Client: How does a small binder grip helices where aromatic and aliphatic side chains lie among so many lysines, arginines and glutamates?

Consultant: It has to cover greasy surface without burying an unpaired charge. That is the problem posed by this DUF3958 family protein from Carnobacterium gallinarum. All structures and binding effects here are computed, not measured.

Client: The target sequence is: MTKQTFEEVNYRLRNALEQQEESERMYQKYEQKSEEAHSIFSEVVQGFHEDQAIWQHGEMYQRTESLLEEAVTTQQRFWQKSEDSQEELAQEKQSLVQKVVQLEWERQQLVVKEKLHGD

The starting design, a 67-residue minibinder, is: MSRREFLRRLRRFEEILDEAFRGFSGGDIRQAFFELVRNVEEADSPEEQLAFLEEFVARFRAARRRR

Computed backbone of the complex, before any changes:
Amino acid sequence: MTKQTFEEVNYRLRNALEQQEESERMYQKYEQKSEEAHSIFSEVVQGFHEDQAIWQHGEMYQRTESLLEEAVTTQQRFWQKSEDSQEELAQEKQSLVQKVVQLEWERQQLVVKEKLHGD
Amino acid sequence: MSRREFLRRLRRFEEILDEAFRGFSGGDIRQAFFELVRNVEEADSPEEQLAFLEEFVARFRAARRRR
Repeated sequence: MTKQTFEEVNYRLRNALEQQEESERMYQKYEQKSEEAHSIFSEVVQGFHEDQAIWQHGEMYQRTESLLEEAVTTQQRFWQKSEDSQEELAQEKQSLVQKVVQLEWERQQLVVKEKLHGD
Repeated sequence: MSRREFLRRLRRFEEILDEAFRGFSGGDIRQAFFELVRNVEEADSPEEQLAFLEEFVARFRAARRRR
């Protein structure tokens, strides 16, 4: 069983905190850009809805409805992939949070041990 | 969904954009839109996806400003 020194725990903690900060920035940046892209997709879909309102029935209505379905399907595929990726980034964030909490607990145990033993 | 069906839908979506946004830098937006979808689906990591997302948003905003 390998004992950690206070210096070793502090080094690991500093590195874990840096990784945690980087993962948080990546998650926020990805979420923001995904939301911006989704807004653009929504604008496109709204345009098809407005076109459909102009062509209330007939051949152009059927064509417009088919085009709208394709646009919505593509948007749904984008959302699914984006959500999967955000979940991956969120899991990475959570793992680093747990790592930081564990290292903080280990550091506190070294402090308590020093006080109890007077070393 | 089969690869053949996916490619057919992607090609169809390109037609939708051209028709819906005729007169709005349609070529730039259509190309960027389908490129984003394909690139995001083919990307190996969220980091690669982010780069594509950033490019798409920047191109769309530039195209919209020219309208």

Each mutant is compared with the template, the best design so far. What does Phe33→Gly do in the binder's second helix?

Consultant: Phe33 rests against target Phe41 and Val44. The mutant ranks lower, and the model cannot place it reliably. Glycine probably leaves that hydrophobic patch uncovered and may loosen the helix.

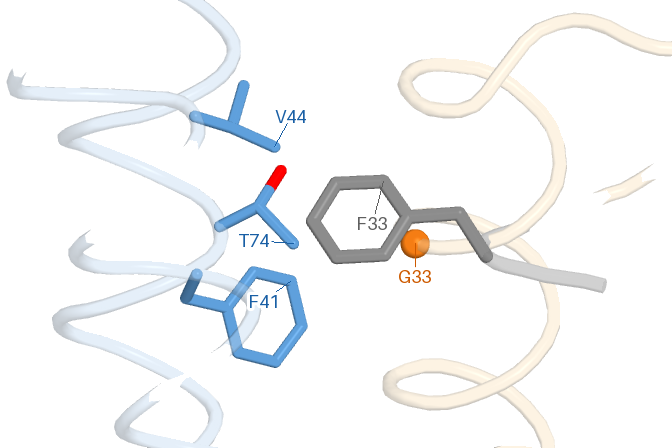
Phe33→Gly near target Phe41, Val44 and Thr74, with the old side chain gray, the new one orange and target residues blue. Each close-up shows one of several predicted models, with close polar atoms joined by dashes; the discussion ignores those that don't recur across predictions.

Client: What about Glu54→Arg, in the third helix?

Consultant: Glu54 forms a salt bridge with target Lys29 and lies against Lys33. The mutant is far less likely to bind, by the model, and has no dependable pose. Reversing the charge presumably turns attraction to those lysines into repulsion.

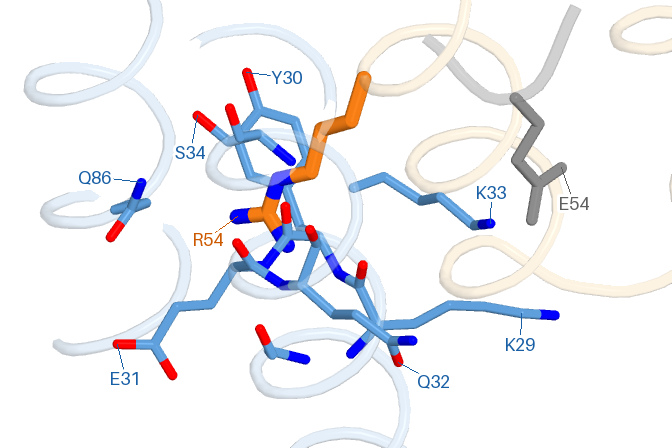
Glu54→Arg, laid onto the earlier pose, near target Lys29, Tyr30 and Lys33.

Client: And Val57→Gln?

Consultant: Val57, in the same helix, touches target Glu36 and Ala37. Glutamine underperforms in silico, leaving the placement uncertain. A longer, polar side chain may fit poorly against the small alanine.

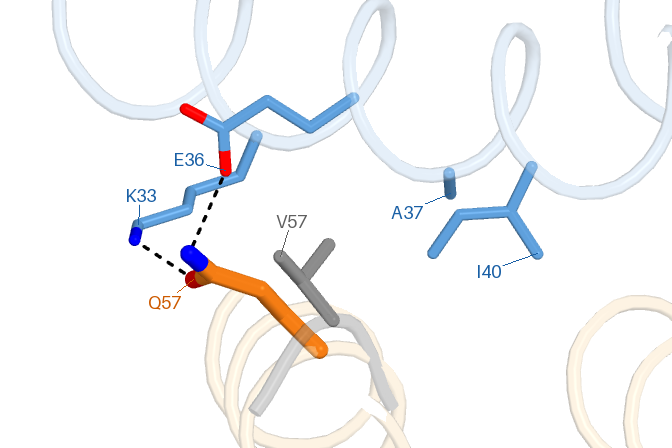
Val57→Gln near target Glu36, Ala37 and Ile40.

Client: Does an isomer swap like Leu53→Ile matter?

Consultant: Leu53 sits in the third helix among target Tyr30, Lys33, Ser34 and Phe78. The mutant ranks higher and becomes the template. Isoleucine keeps those neighbors except Ser34. Its branching may suit the space, though the contacts alone don't explain the gain.

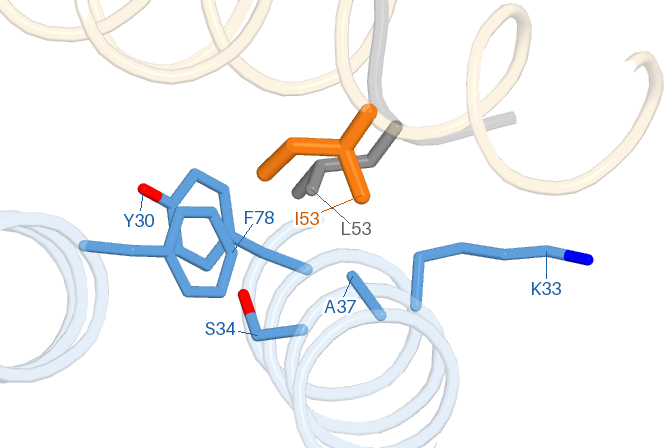
Leu53→Ile among target Tyr30, Lys33, Ser34 and Phe78.

Client: Suppose Glu14→Met and Asp18→Met come together with Ile53→Leu?

Consultant: In the first helix, Glu14 touches target Arg63, while Asp18 has no consistent partner. Ile53 meets target Tyr30, Lys33 and Phe78. The combination is computed to be strongly unfavorable, with no reliable pose. Restoring leucine and removing acidic side chains could both contribute.

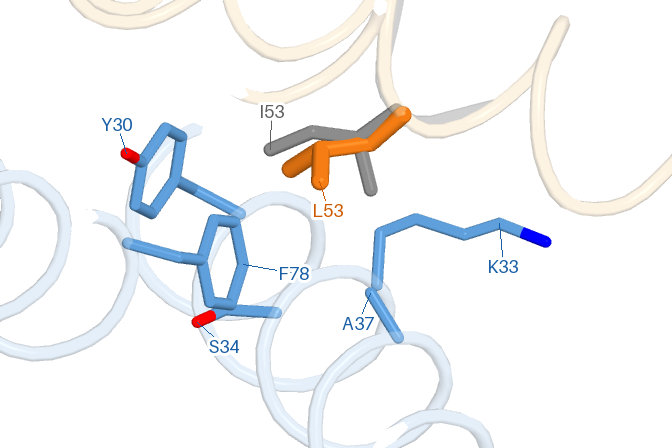
Ile53→Leu near target Tyr30, Lys33 and Phe78.

Client: How does Gln49→Glu fare?

Consultant: Gln49, early in the third helix, leans on target Tyr30 and hydrogen-bonds to it and Ser85. The mutant ranks about level, so the template stays. Glutamate preserves these interactions and adds a salt bridge to target Lys81, perhaps offset by the cost of shedding water from a charge.

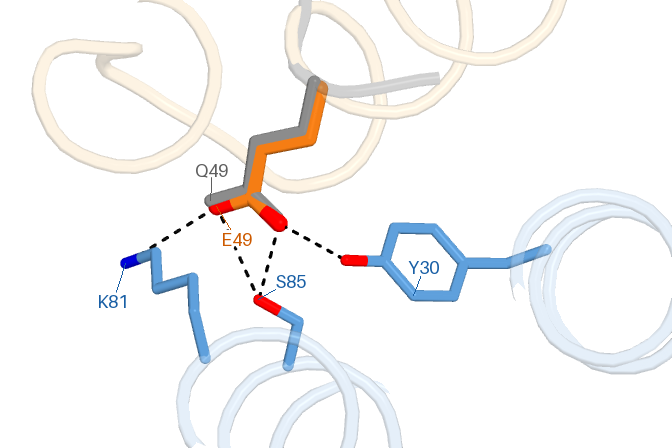
Gln49→Glu near target Tyr30, Lys81 and Ser85.

Client: And Phe13→Leu, Arg30→Leu and Gln49→Pro together?

Consultant: Phe13 contacts target Asp51, Trp55 and Met60. Arg30 touches target Leu67 and pairs with Glu70, and Gln49 makes the hydrogen bonds just described. This mutant is expected to be a weaker binder. Leu13 has no lasting partner, Leu30 meets target Phe41, Val44 and Leu67, and Pro49 touches Tyr30 without hydrogen bonding. Binder Phe21 also leaves target Val44, while binder Arg64 reaches Ile40. The losses may outweigh the new packing, but no single mutation can be blamed.

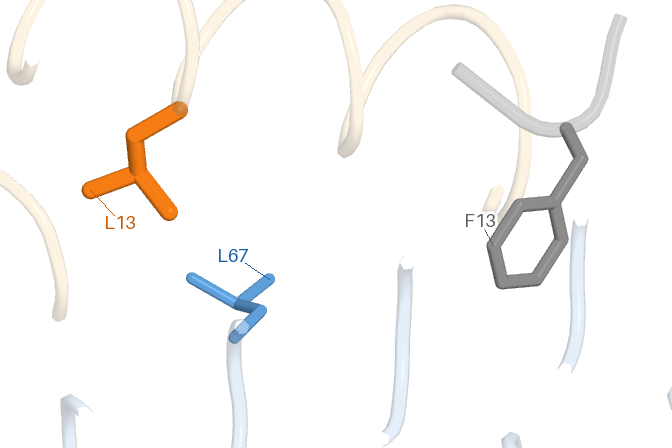
Phe13→Leu near target Leu67, with the old binder laid onto the new pose.

Client: What happens with Leu36→Tyr?

Consultant: Leu36, in the second helix, nestles against target Phe41 and Phe78. Tyrosine ranks far lower, and no convincing complex emerges. Its ring and hydroxyl are probably too bulky and polar for this spot.

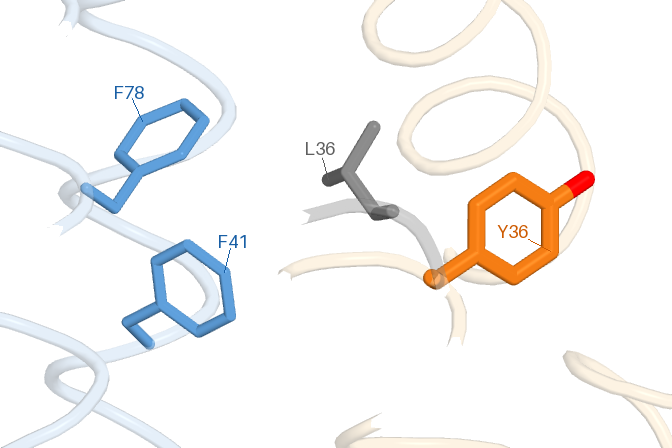
Leu36→Tyr near target Phe41 and Phe78.

Client: What about combining Pro46→Phe, Gln49→Ile and Arg61→Lys?

Consultant: All lie in the third helix. Pro46 touches target Tyr30, Glu88 and Leu89, Gln49 bonds to Tyr30 and Ser85, and Arg61 pairs with Glu36 while close to the like-charged Lys33. The mutant underperforms badly in silico and cannot be positioned with confidence. Crowding at 46 or lost hydrogen bonds at 49 are plausible causes, but the effects aren't separated.

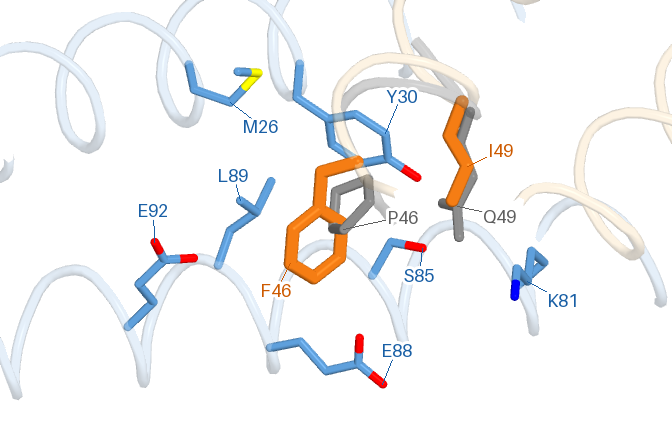
Pro46→Phe and Gln49→Ile near target Tyr30, Ser85, Glu88 and Leu89.

Client: And Glu41→Trp?

Consultant: Glu41, in the second helix, forms a salt bridge with target Arg77. The mutant is more likely to bind, by the model, and takes over as template. Tryptophan lies against target Arg77 and Lys81, whose long, positively charged side chains plausibly suit an aromatic face. The pose also shifts, which may contribute: binder Phe6, Arg9 and Leu10 reach target Arg77, Glu70 and Thr74 respectively, while binder Phe21 leaves Val44 and Val37 leaves Arg77.

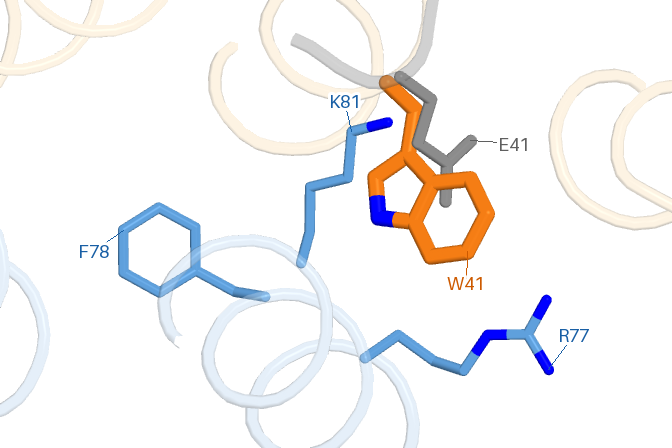
Glu41→Trp near target Arg77, Phe78 and Lys81.

Client: Next door, what does Val40→Leu do?

Consultant: Val40 touches target Phe78 and Lys81. Leucine is computed to be unfavorable. It keeps only Phe78, while binder Leu10 loses target Thr74 and binder Pro46 loses Ser85. The extra length may nudge the helices apart.

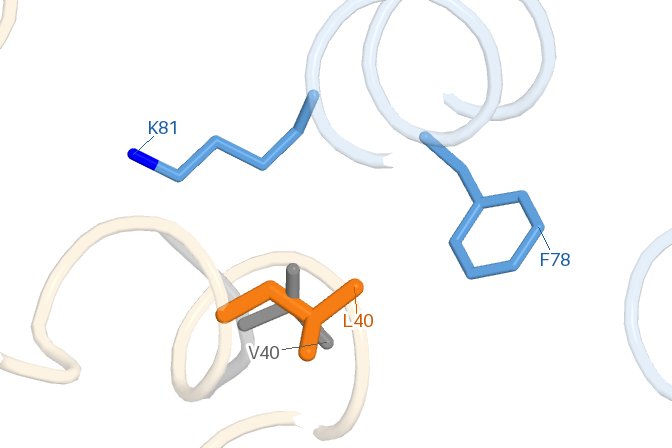
Val40→Leu near target Phe78 and Lys81.

Client: How about Gly27→Asp, Arg30→Leu and Phe33→Leu, all in the second helix?

Consultant: Gly27 has no regular partner. In this template, Arg30 touches target Phe48, pairs with Asp51 and hydrogen-bonds to the Gly47 backbone. Phe33 covers target Phe41, Val44, Ala71 and Thr74. The mutant ranks far higher and is the new template.

Asp27 forms a salt bridge with target Arg63, Leu30 settles against Leu67, Glu70 and Ala71, and Leu33 retains Phe41 and Val44. Binder Ile29, Leu36 and Val37 gain target Val44, Phe78 and Arg77 respectively, while the first helix's recent contacts disappear. The second helix seems to seat better, but the credit belongs to the group, especially since Leu30 also appears in a lower-ranked mutant.

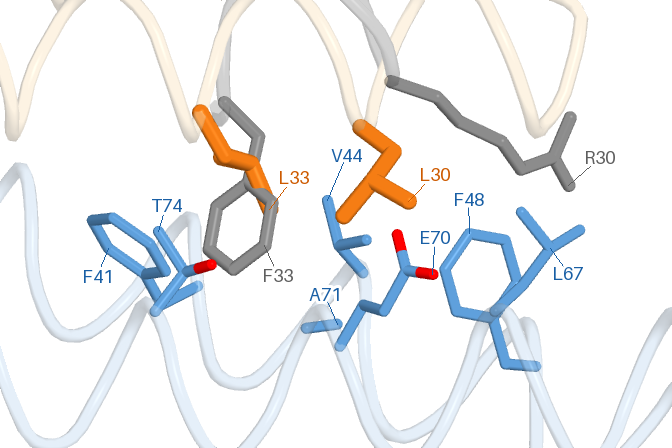
Phe33→Leu and Arg30→Leu near target Phe41, Val44, Leu67, Glu70 and Ala71.

Client: What does Val37→Asn do?

Consultant: Val37, further along that helix, contacts target Thr74, Arg77 and Phe78. The mutant is expected to be a much weaker binder. Asparagine keeps Thr74 and hydrogen-bonds to the Phe78 backbone, but the pose shifts. Binder Leu30 loses target Glu70 and Ala71, while binder Phe21 reaches Glu43 and Val44. The new bond apparently cannot replace valine's nonpolar fit.

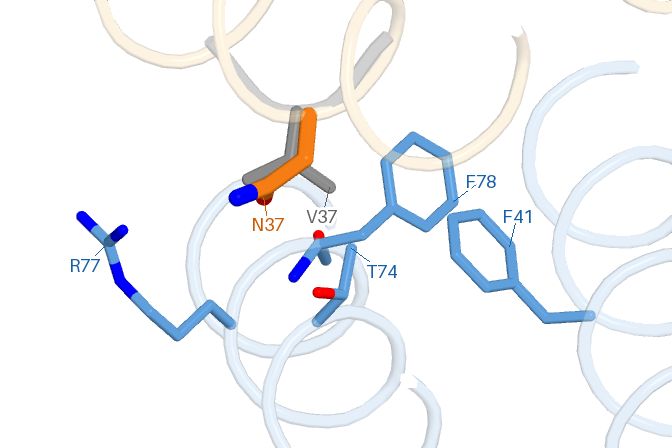
Val37→Asn near target Thr74, Arg77 and Phe78.

Client: And Gln49→Met on its own?

Consultant: Gln49 still hydrogen-bonds to target Tyr30 and Ser85. With methionine the design is much less likely to bind, by the model, and its pose is unresolved. Since glutamate is tolerated, the polar tip probably matters more than length.

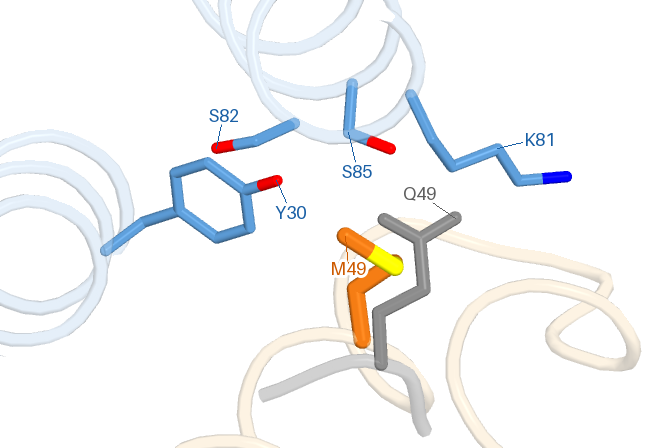
Gln49→Met near target Tyr30, Lys81 and Ser85.

Client: What about Leu30→Phe?

Consultant: Leu30 sits against target Leu67, Glu70 and Ala71. Phenylalanine underperforms by a wide margin in silico. It touches target Phe48 instead, while binder Phe13 reaches Asp51 and Phe21 reaches Glu43 and Val44. The rigid ring probably cannot fit leucine's niche.

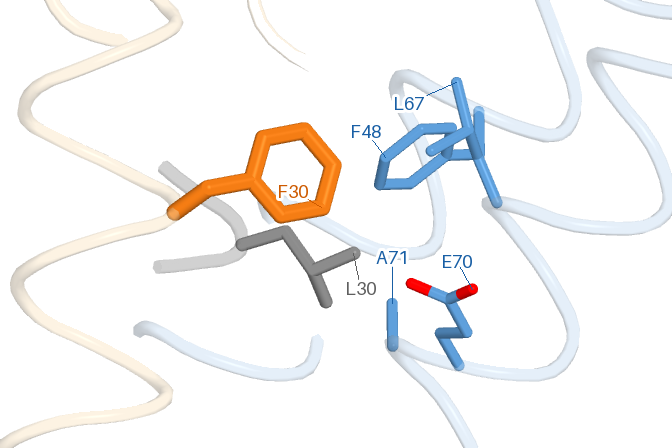
Leu30→Phe near target Phe48, Leu67, Glu70 and Ala71.

Client: And Gly26→Pro?

Consultant: Gly26, at the start of the second helix, only grazes target Phe48 and Leu67. The ranking is essentially unchanged, and the template stays. Proline rests on Phe48, a contact perhaps too peripheral to matter.

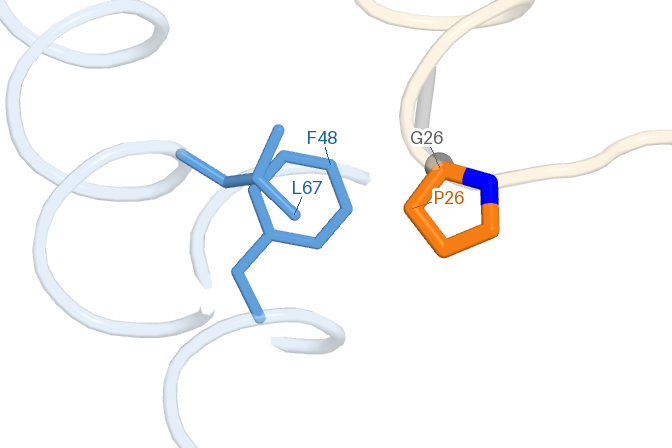
Gly26→Pro near target Phe48 and Leu67.

Client: Which design is best overall?

Consultant: The one carrying Gly27→Asp, Arg30→Leu, Phe33→Leu, Glu41→Trp and Leu53→Ile. It ranks far above the start, and its interface is predicted with confidence.

Its sequence is: MSRREFLRRLRRFEEILDEAFRGFSGDDILQALFELVRNVWEADSPEEQLAFIEEFVARFRAARRRR

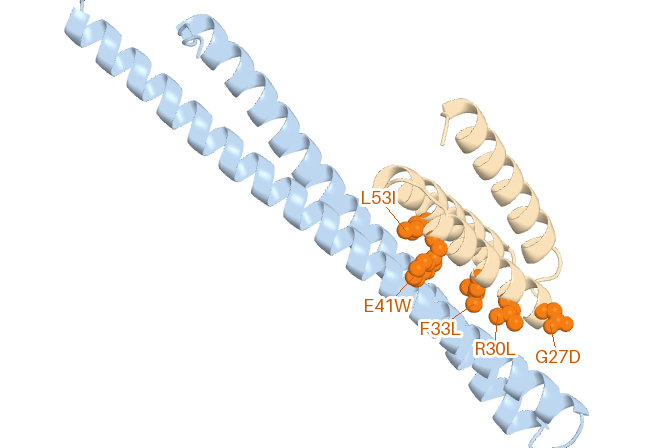
The whole final complex, with the target pale blue, the binder pale orange and side chains that differ from the start as orange spheres.

Client: So what does this target want?

Consultant: The predictions favor a closely fitted aliphatic core on two helices. On the second, binder Leu30, Leu33, Leu36 and Val37 cover the target surface around Phe41, Val44, Leu67 and Phe78, with compact Val40 alongside. On the third, Ile53 meets target Tyr30 and Phe78, and Val57 meets Ala37 and Ile40.

Around that core, they favor tryptophan at binder position 41 against target Arg77 and Lys81, glutamine or glutamate at 49 for Tyr30 and Ser85, and an acid at 54 for Lys29. Asp27 pairs with target Arg63, though its contribution isn't isolated.

They disfavor extra bulk at binder positions 30, 36 and 40, glycine at 33, polar amides at 37 and 57, a nonpolar side chain at 49, and positive charge at 54.